Side-chain recognition between a nanobody and a MoaD/ThiS family protein

The target is a MoaD/ThiS family protein from Thermoplasmata: MITVKFYGKLRQLLGSEIKIEEEMKSIEDLLRFLAEKNENIKKLKEHLIFSINQKQASLHDEIKDGDEVSVFLPPTGG

The starting nanobody is: DVQLQESGGGLVQAGGSLRLSCAASGSNVDIQLWGWWRQAPGKEREFVARILPGGNIALADSVKGRFTISIDSAENTLALQMNRLKPEDTAVYYCFAETEDDYWGQGTQVTVSS

Backbone model:
Amino acid sequence: MITVKFYGKLRQLLGSEIKIEEEMKSIEDLLRFLAEKNENIKKLKEHLIFSINQKQASLHDEIKDGDEVSVFLPPTGG
Amino acid sequence: DVQLQESGGGLVQAGGSLRLSCAASGSNVDIQLWGWWRQAPGKEREFVARILPGGNIALADSVKGRFTISIDSAENTLALQMNRLKPEDTAVYYCFAETEDDYWGQGTQVTVSS
């Protein structure tokens, strides 16, 4: 199980956090799963910043059971 | 909610340095992402630098090697050290924070004369 937390304007759109029981091996897998479930994530996916356990992550970074993924939507360019 | 107050702007000759500060205050001041954006006259606001709680830093290509971003967690302040300033760095510099919502400061003017 992993925890996904949303910050800033994302909280207003998506809520503060969700917990995922499904196996997710990478940020890319997580994004695909979330985009299928939520149209706001599908629309924003190219502008999101991710961290895994407070370390910035890229799409190919591995996610492990018990990890905390944080999602940010900073102003343009950030 | 959070309030952000910038300081340290001013007029400086090209090649000079300035240090900007952004003080955060308010309830639940647990900033997860904060940074600096700037806006020159007639242009859209553009990214300068940001930092995450884990210490991950991103800088715009135009300022890499010249600007340094840091946090003083004891003082709840964000700093931007700007060295080797150029006229194209002239802009209003805005502090930004992402917590339970997005927060902006009022901005501080930086003017770099040739």

The site comprises the target's strand residues Y7, I49 and F72, G8 and the nearby helical K9 and R11, the Q54 to Q56 loop, and the tail from L73 to G78. The nanobody's framework holds the tail, while CDR1 lies against F72, CDR2 meets Q56, and CDR3 runs past G8. Both chains are numbered sequentially, with no antibody numbering scheme. All structures and outcomes here come from computational prediction, and none is measured.

The first variant is N56->D in CDR2, where the asparagine rests against target Q56 and hydrogen bonds to it. Predicted binding is stronger. The aspartate keeps the packing and bonds to the backbone of Q56, while binder L52 loses contact with target F72. A carboxylate is a good acceptor for a backbone NH, which may explain the gain. This variant becomes the parent, the design on which further substitutions are made.

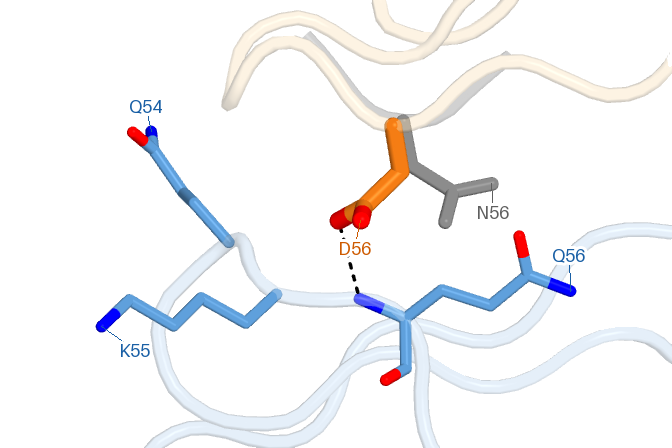
Binder N56->D is shown with the old side chain in gray, the new one in orange, and target Q54, K55 and Q56 in blue. Throughout, dashed lines are the polar contacts of just the one model drawn; some don't hold up in repeat predictions, and the text doesn't count them.

L33->F alters a CDR1 leucine that lies against target F72 and P74. The variant is a poorer predicted binder. The phenylalanine keeps both contacts and also reaches target I49, which binder R50 no longer touches. The larger ring may gain its extra contact at a neighbor's expense.

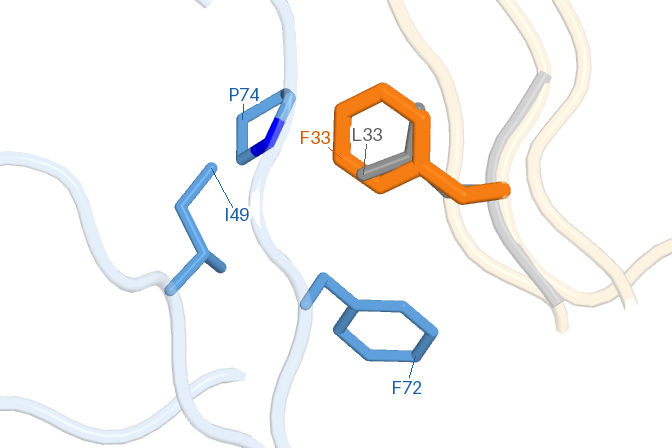
Binder L33->F is shown with target I49, F72 and P74.

D30->N + E98->Q turns two acids into amides. D30 in CDR1 has no persistent contact, whereas E98 in CDR3 touches target Y7, G8 and F72 and hydrogen bonds to the backbone of L73. The result is a better predicted binder, and both substitutions are kept. N30 still has no steady partner, and Q98 retains every contact except F72. Binder E100 gains a backbone hydrogen bond with target G8, while binder L33 and D102 let go of target P74 and K9, respectively. A neutral amide is plausibly easier to bury beside Y7 than a charge, although the two substitutions cannot be credited separately.

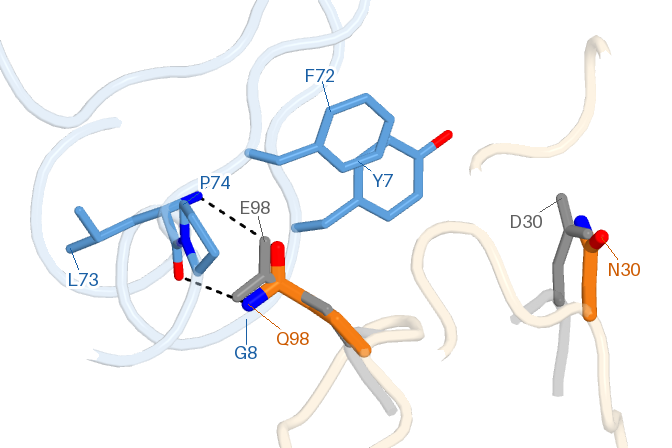
Binder D30->N + E98->Q is shown with target Y7, G8, F72, L73 and P74.

Q32->A + L33->I changes adjacent CDR1 residues. In the parent, both touch target F72, and Q32 also touches Y7. Predicted binding is much weaker. A32 still meets both rings and I33 adds target P74, but binder R50 leaves target I49 and binder E100 loses its bond to G8. The shorter side chain at 32, the altered branching at 33, or both could be responsible.

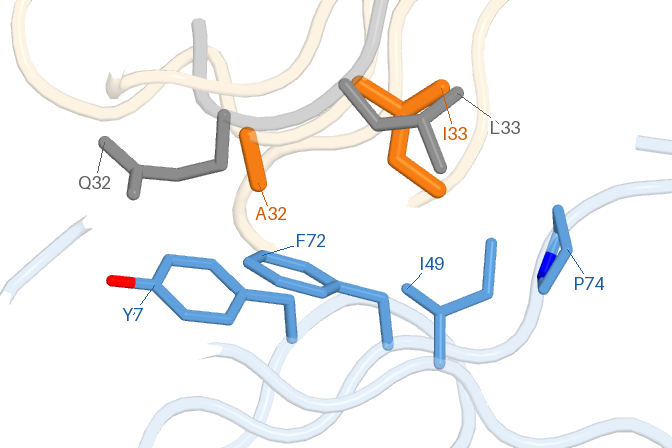
Binder Q32->A + L33->I is shown with target Y7, I49, F72 and P74.

L33->I + G54->A pairs the same replacement of the leucine on target F72 with a methyl group at a CDR2 glycine that only grazes target Q54. This is a far poorer predicted binder. I33 touches F72 and P74, and A54 remains marginal. Binder R50 again loses target I49, and binder T99 loses its backbone bond with G8. Isoleucine is common to this variant and the previous one, which casts suspicion on it, though neither tests it alone.

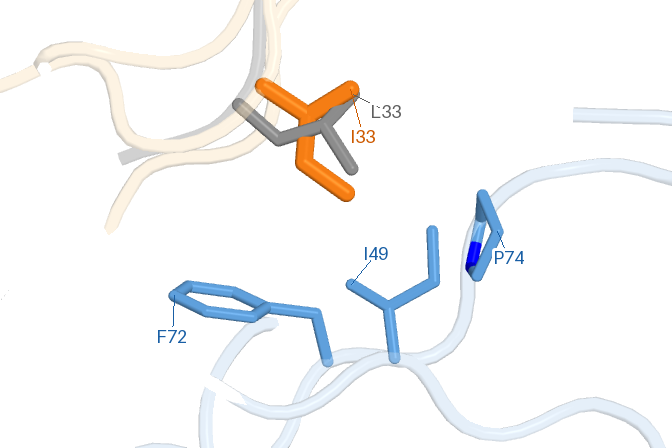
Binder L33->I is shown with target I49, F72 and P74.

L33->V, made by itself, offers target F72 a shorter aliphatic side chain. It leaves predicted binding much weaker. Valine still touches F72, but the contact between binder R50 and target I49 disappears. Valine and isoleucine both branch at the beta carbon, leucine one carbon farther out, so the position seems to select for shape as well as hydrophobicity.

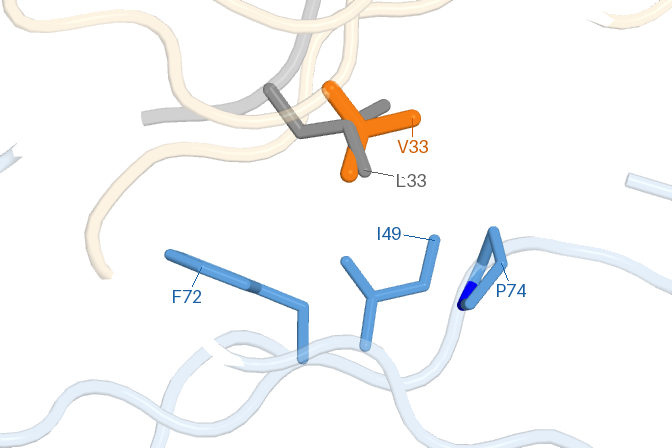
Binder L33->V is shown with target I49, F72 and P74.

D101->I replaces a CDR3 aspartate that just brushes target G8. Predicted binding is essentially unchanged, and the parent is retained. The isoleucine is equally peripheral, although binder L52 regains target F72. A residue so far toward the rim probably has little opportunity to bury added hydrophobic surface.

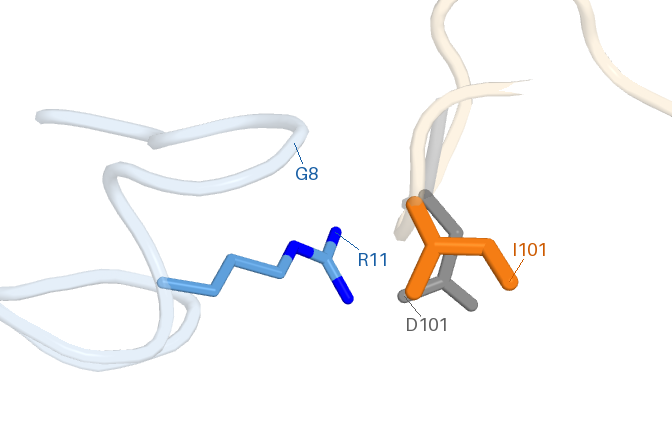
Binder D101->I is shown with target G8 and R11.

Q32->M exchanges the glutamine lying on target Y7 and F72 for a nonpolar side chain of similar length. The variant is a poorer predicted binder. Methionine touches the same two rings, so the contacts do not explain the loss. The amide may simply suit the local environment better.

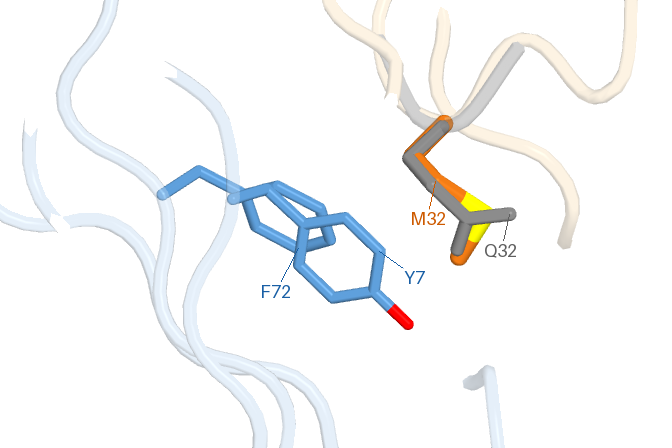
Binder Q32->M is shown with target Y7 and F72.

P53->K + T99->D involves a CDR2 proline with no lasting target contact and a CDR3 threonine whose backbone hydrogen bonds to that of target G8. Together they make predicted binding stronger, and the variant becomes the parent. K53 only skims target Q54, D99 preserves the backbone bond, and binder E100 gives up its own bond to G8. These contacts offer no clear cause. Altered loop flexibility or charge distribution could contribute, from either substitution.

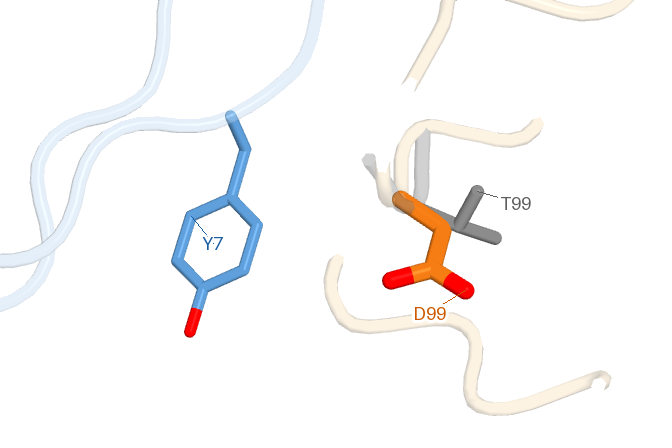
Binder T99->D is shown with target Y7.

G54->N adds a side chain to the binder glycine that lightly touches target Q54. Predicted binding is weaker. The asparagine now rests against Q54, but binder L52 shifts from target Q56 to I49 and F72, and binder D56 loses its hydrogen bond to the target backbone. Glycine may permit a CDR2 conformation that is worth more than the added contact.

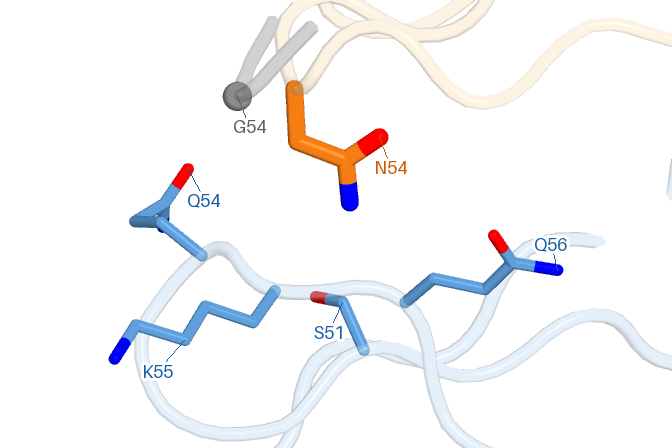
Binder G54->N is shown with target S51, Q54, K55 and Q56.

F96->L + D102->L places two leucines in CDR3. In the parent, F96 sits against target P75, and D102 makes only glancing contact with G8 and K9. The outcome is a much poorer predicted binder. The complex cannot be modelled with confidence, so no new contacts can be described. Aromatic rings pack well against proline, making the loss of F96 a plausible cause, but the change at 102 may also matter.

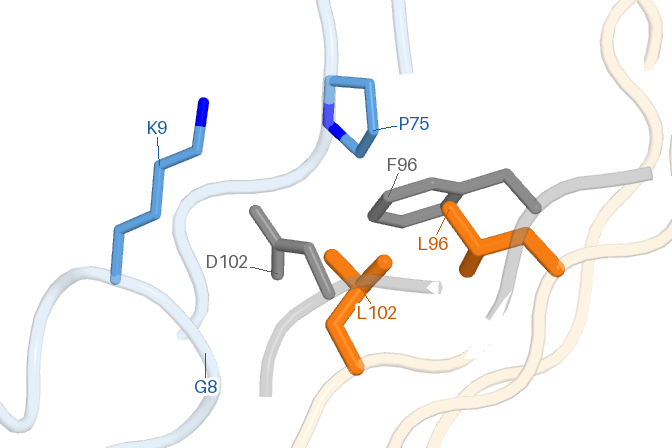
Binder F96->L + D102->L is shown with target G8, K9 and P75.

L52->G + D101->T removes the CDR2 side chain that leans on target Q56 and changes the aspartate at the fringe of target G8. Predicted binding is far weaker. G52 has no stable contact, and T101 stays peripheral. Since position 101 tolerated isoleucine, lost packing and added flexibility at 52 are the likelier explanation, though the pair does not prove it.

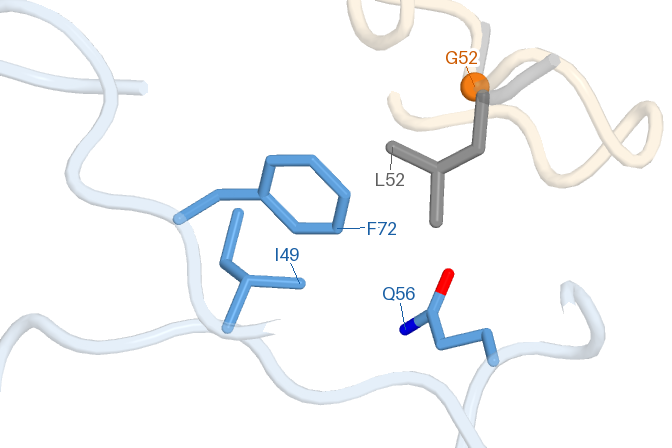
Binder L52->G is shown with target I49, Q56 and F72.

Q32->L + Q98->I makes two glutamines aliphatic. Q32 touches target Y7 and F72, while Q98 touches Y7 and G8 and bonds to the L73 backbone. This variant is a far poorer predicted binder. Both new side chains meet Y7 and F72, but isoleucine cannot supply the bond to L73. Binder R50 also loses target I49, and binder D56 loses its backbone bond. Binder E100 trades packing on target R11 for a salt bridge and bonds to G8, which binder D102 now touches. The lost hydrogen bonds may outweigh these gains, with the share due to each substitution unknown.

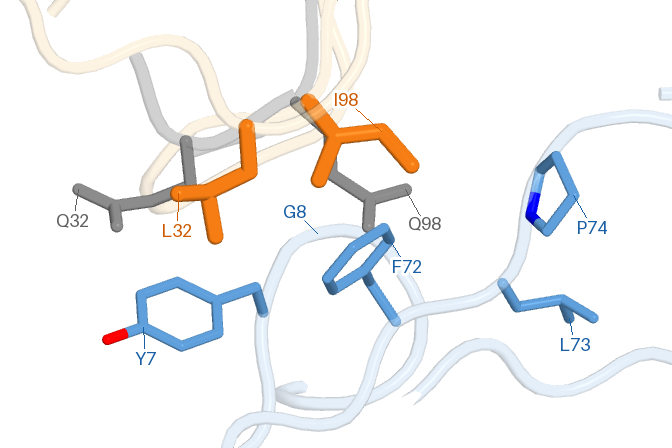
Binder Q32->L + Q98->I is shown with target Y7, G8, F72, L73 and P74.

Q98->Y changes only the glutamine that meets target Y7, G8 and the L73 backbone. Predicted binding becomes much weaker. Tyrosine keeps those contacts, including a hydrogen bond to L73, and adds packing against F72, L73 and P74. Around it, the backbone bond with target G8 passes from binder D99 to E100, and E100 and D101 form salt bridges with target R11 in place of E100's packing. The ring may force CDR3 into a less favorable arrangement, for which additional contacts do not compensate.

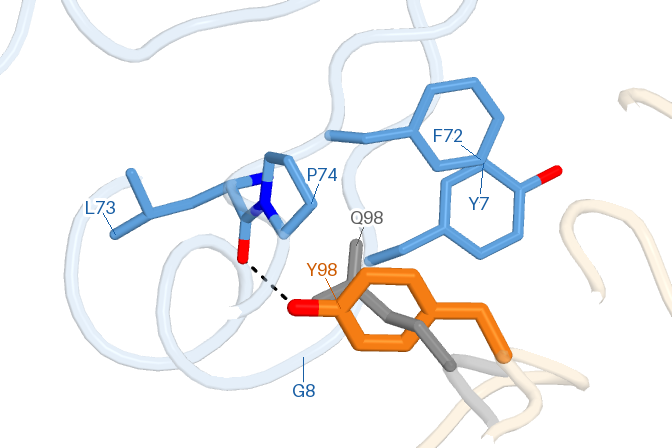
Binder Q98->Y is shown with target Y7, G8, F72, L73 and P74.

L33->S puts a small polar residue in place of the leucine against target F72. A much poorer predicted binder results. Serine still touches F72, but binder Q98 comes away from target Y7 and G8, and binder E100 from R11. Binder D102 instead settles on target G8 and K9 and bonds to the K9 backbone. Taken with the other replacements at 33, this suggests that leucine fills a space in a way that keeps surrounding side chains in position.

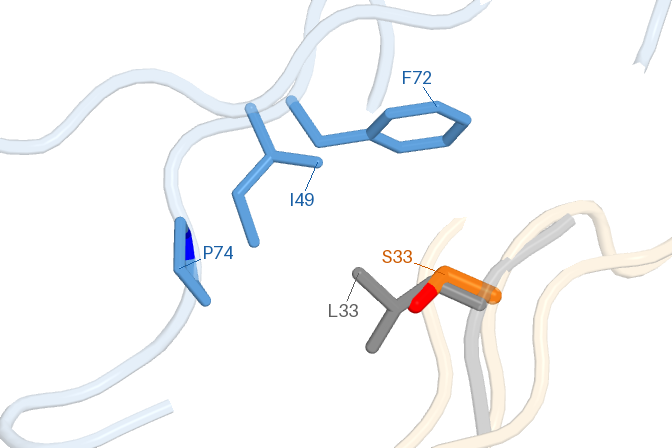
Binder L33->S is shown with target I49, F72 and P74.

D56->T + D99->T replaces the aspartate that packs against target Q56 and bonds to its backbone, and restores threonine where the binder backbone pairs with target G8. Predicted binding is weaker. T56 keeps the packing without the hydrogen bond, T99 keeps its bond to G8, and binder E100 regains one. The missing bond at 56 fits the earlier benefit of aspartate, although the reversion at 99 may contribute.

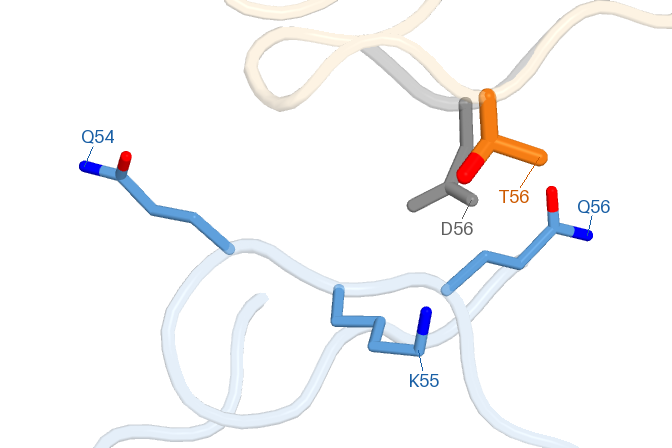
Binder D56->T is shown with target Q54, K55 and Q56.

The best design carries D30->N + P53->K + N56->D + E98->Q + T99->D. It is a far better predicted binder than the starting nanobody, and its interface is modelled with confidence. Its sequence is: DVQLQESGGGLVQAGGSLRLSCAASGSNVNIQLWGWWRQAPGKEREFVARILKGGDIALADSVKGRFTISIDSAENTLALQMNRLKPEDTAVYYCFAQDEDDYWGQGTQVTVSS

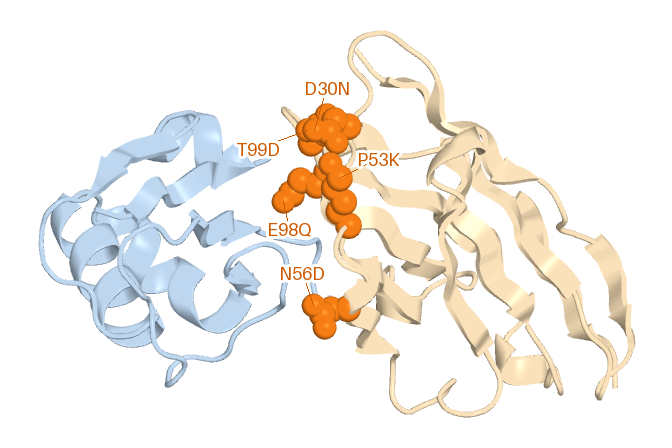
The final complex is shown with the target in pale blue, the binder in pale orange, and the side chains that differ from the start as orange spheres.

The predictions favor a binder that cradles the target's tail in aromatic side chains. Binder W37, F96 and W104 meet target P75, and binder F47 covers G77 and G78. Binder W37 and R50 hydrogen bond to the tail's backbone, with R50 also reaching target I49 and Q56. Of these binder residues only F96 is varied, and only in a pair, so their roles rest mainly on the modelled structure.

Against the target's Y7 and F72 surface, the preferred binder residues are glutamine at 32, leucine at 33, and glutamine at 98, which also bonds to the L73 backbone. At target Q56, the predictions favor aspartate at binder position 56, the one gain traced to a single substitution, supported by leucine at 52 and glycine at 54. Binder position 99 pairs with target G8 through its backbone. N30, K53, Q98 and D99 are favored only as parts of paired changes, and position 101 appears tolerant.

The predictions argue against aromatic, beta-branched or small residues at 33, hydrophobic or bulky replacements for the two glutamines, and, less certainly, trimming L52 or F96. On this target, an added contact tends to accompany weaker predicted binding when it displaces the packing or hydrogen bonds already around it.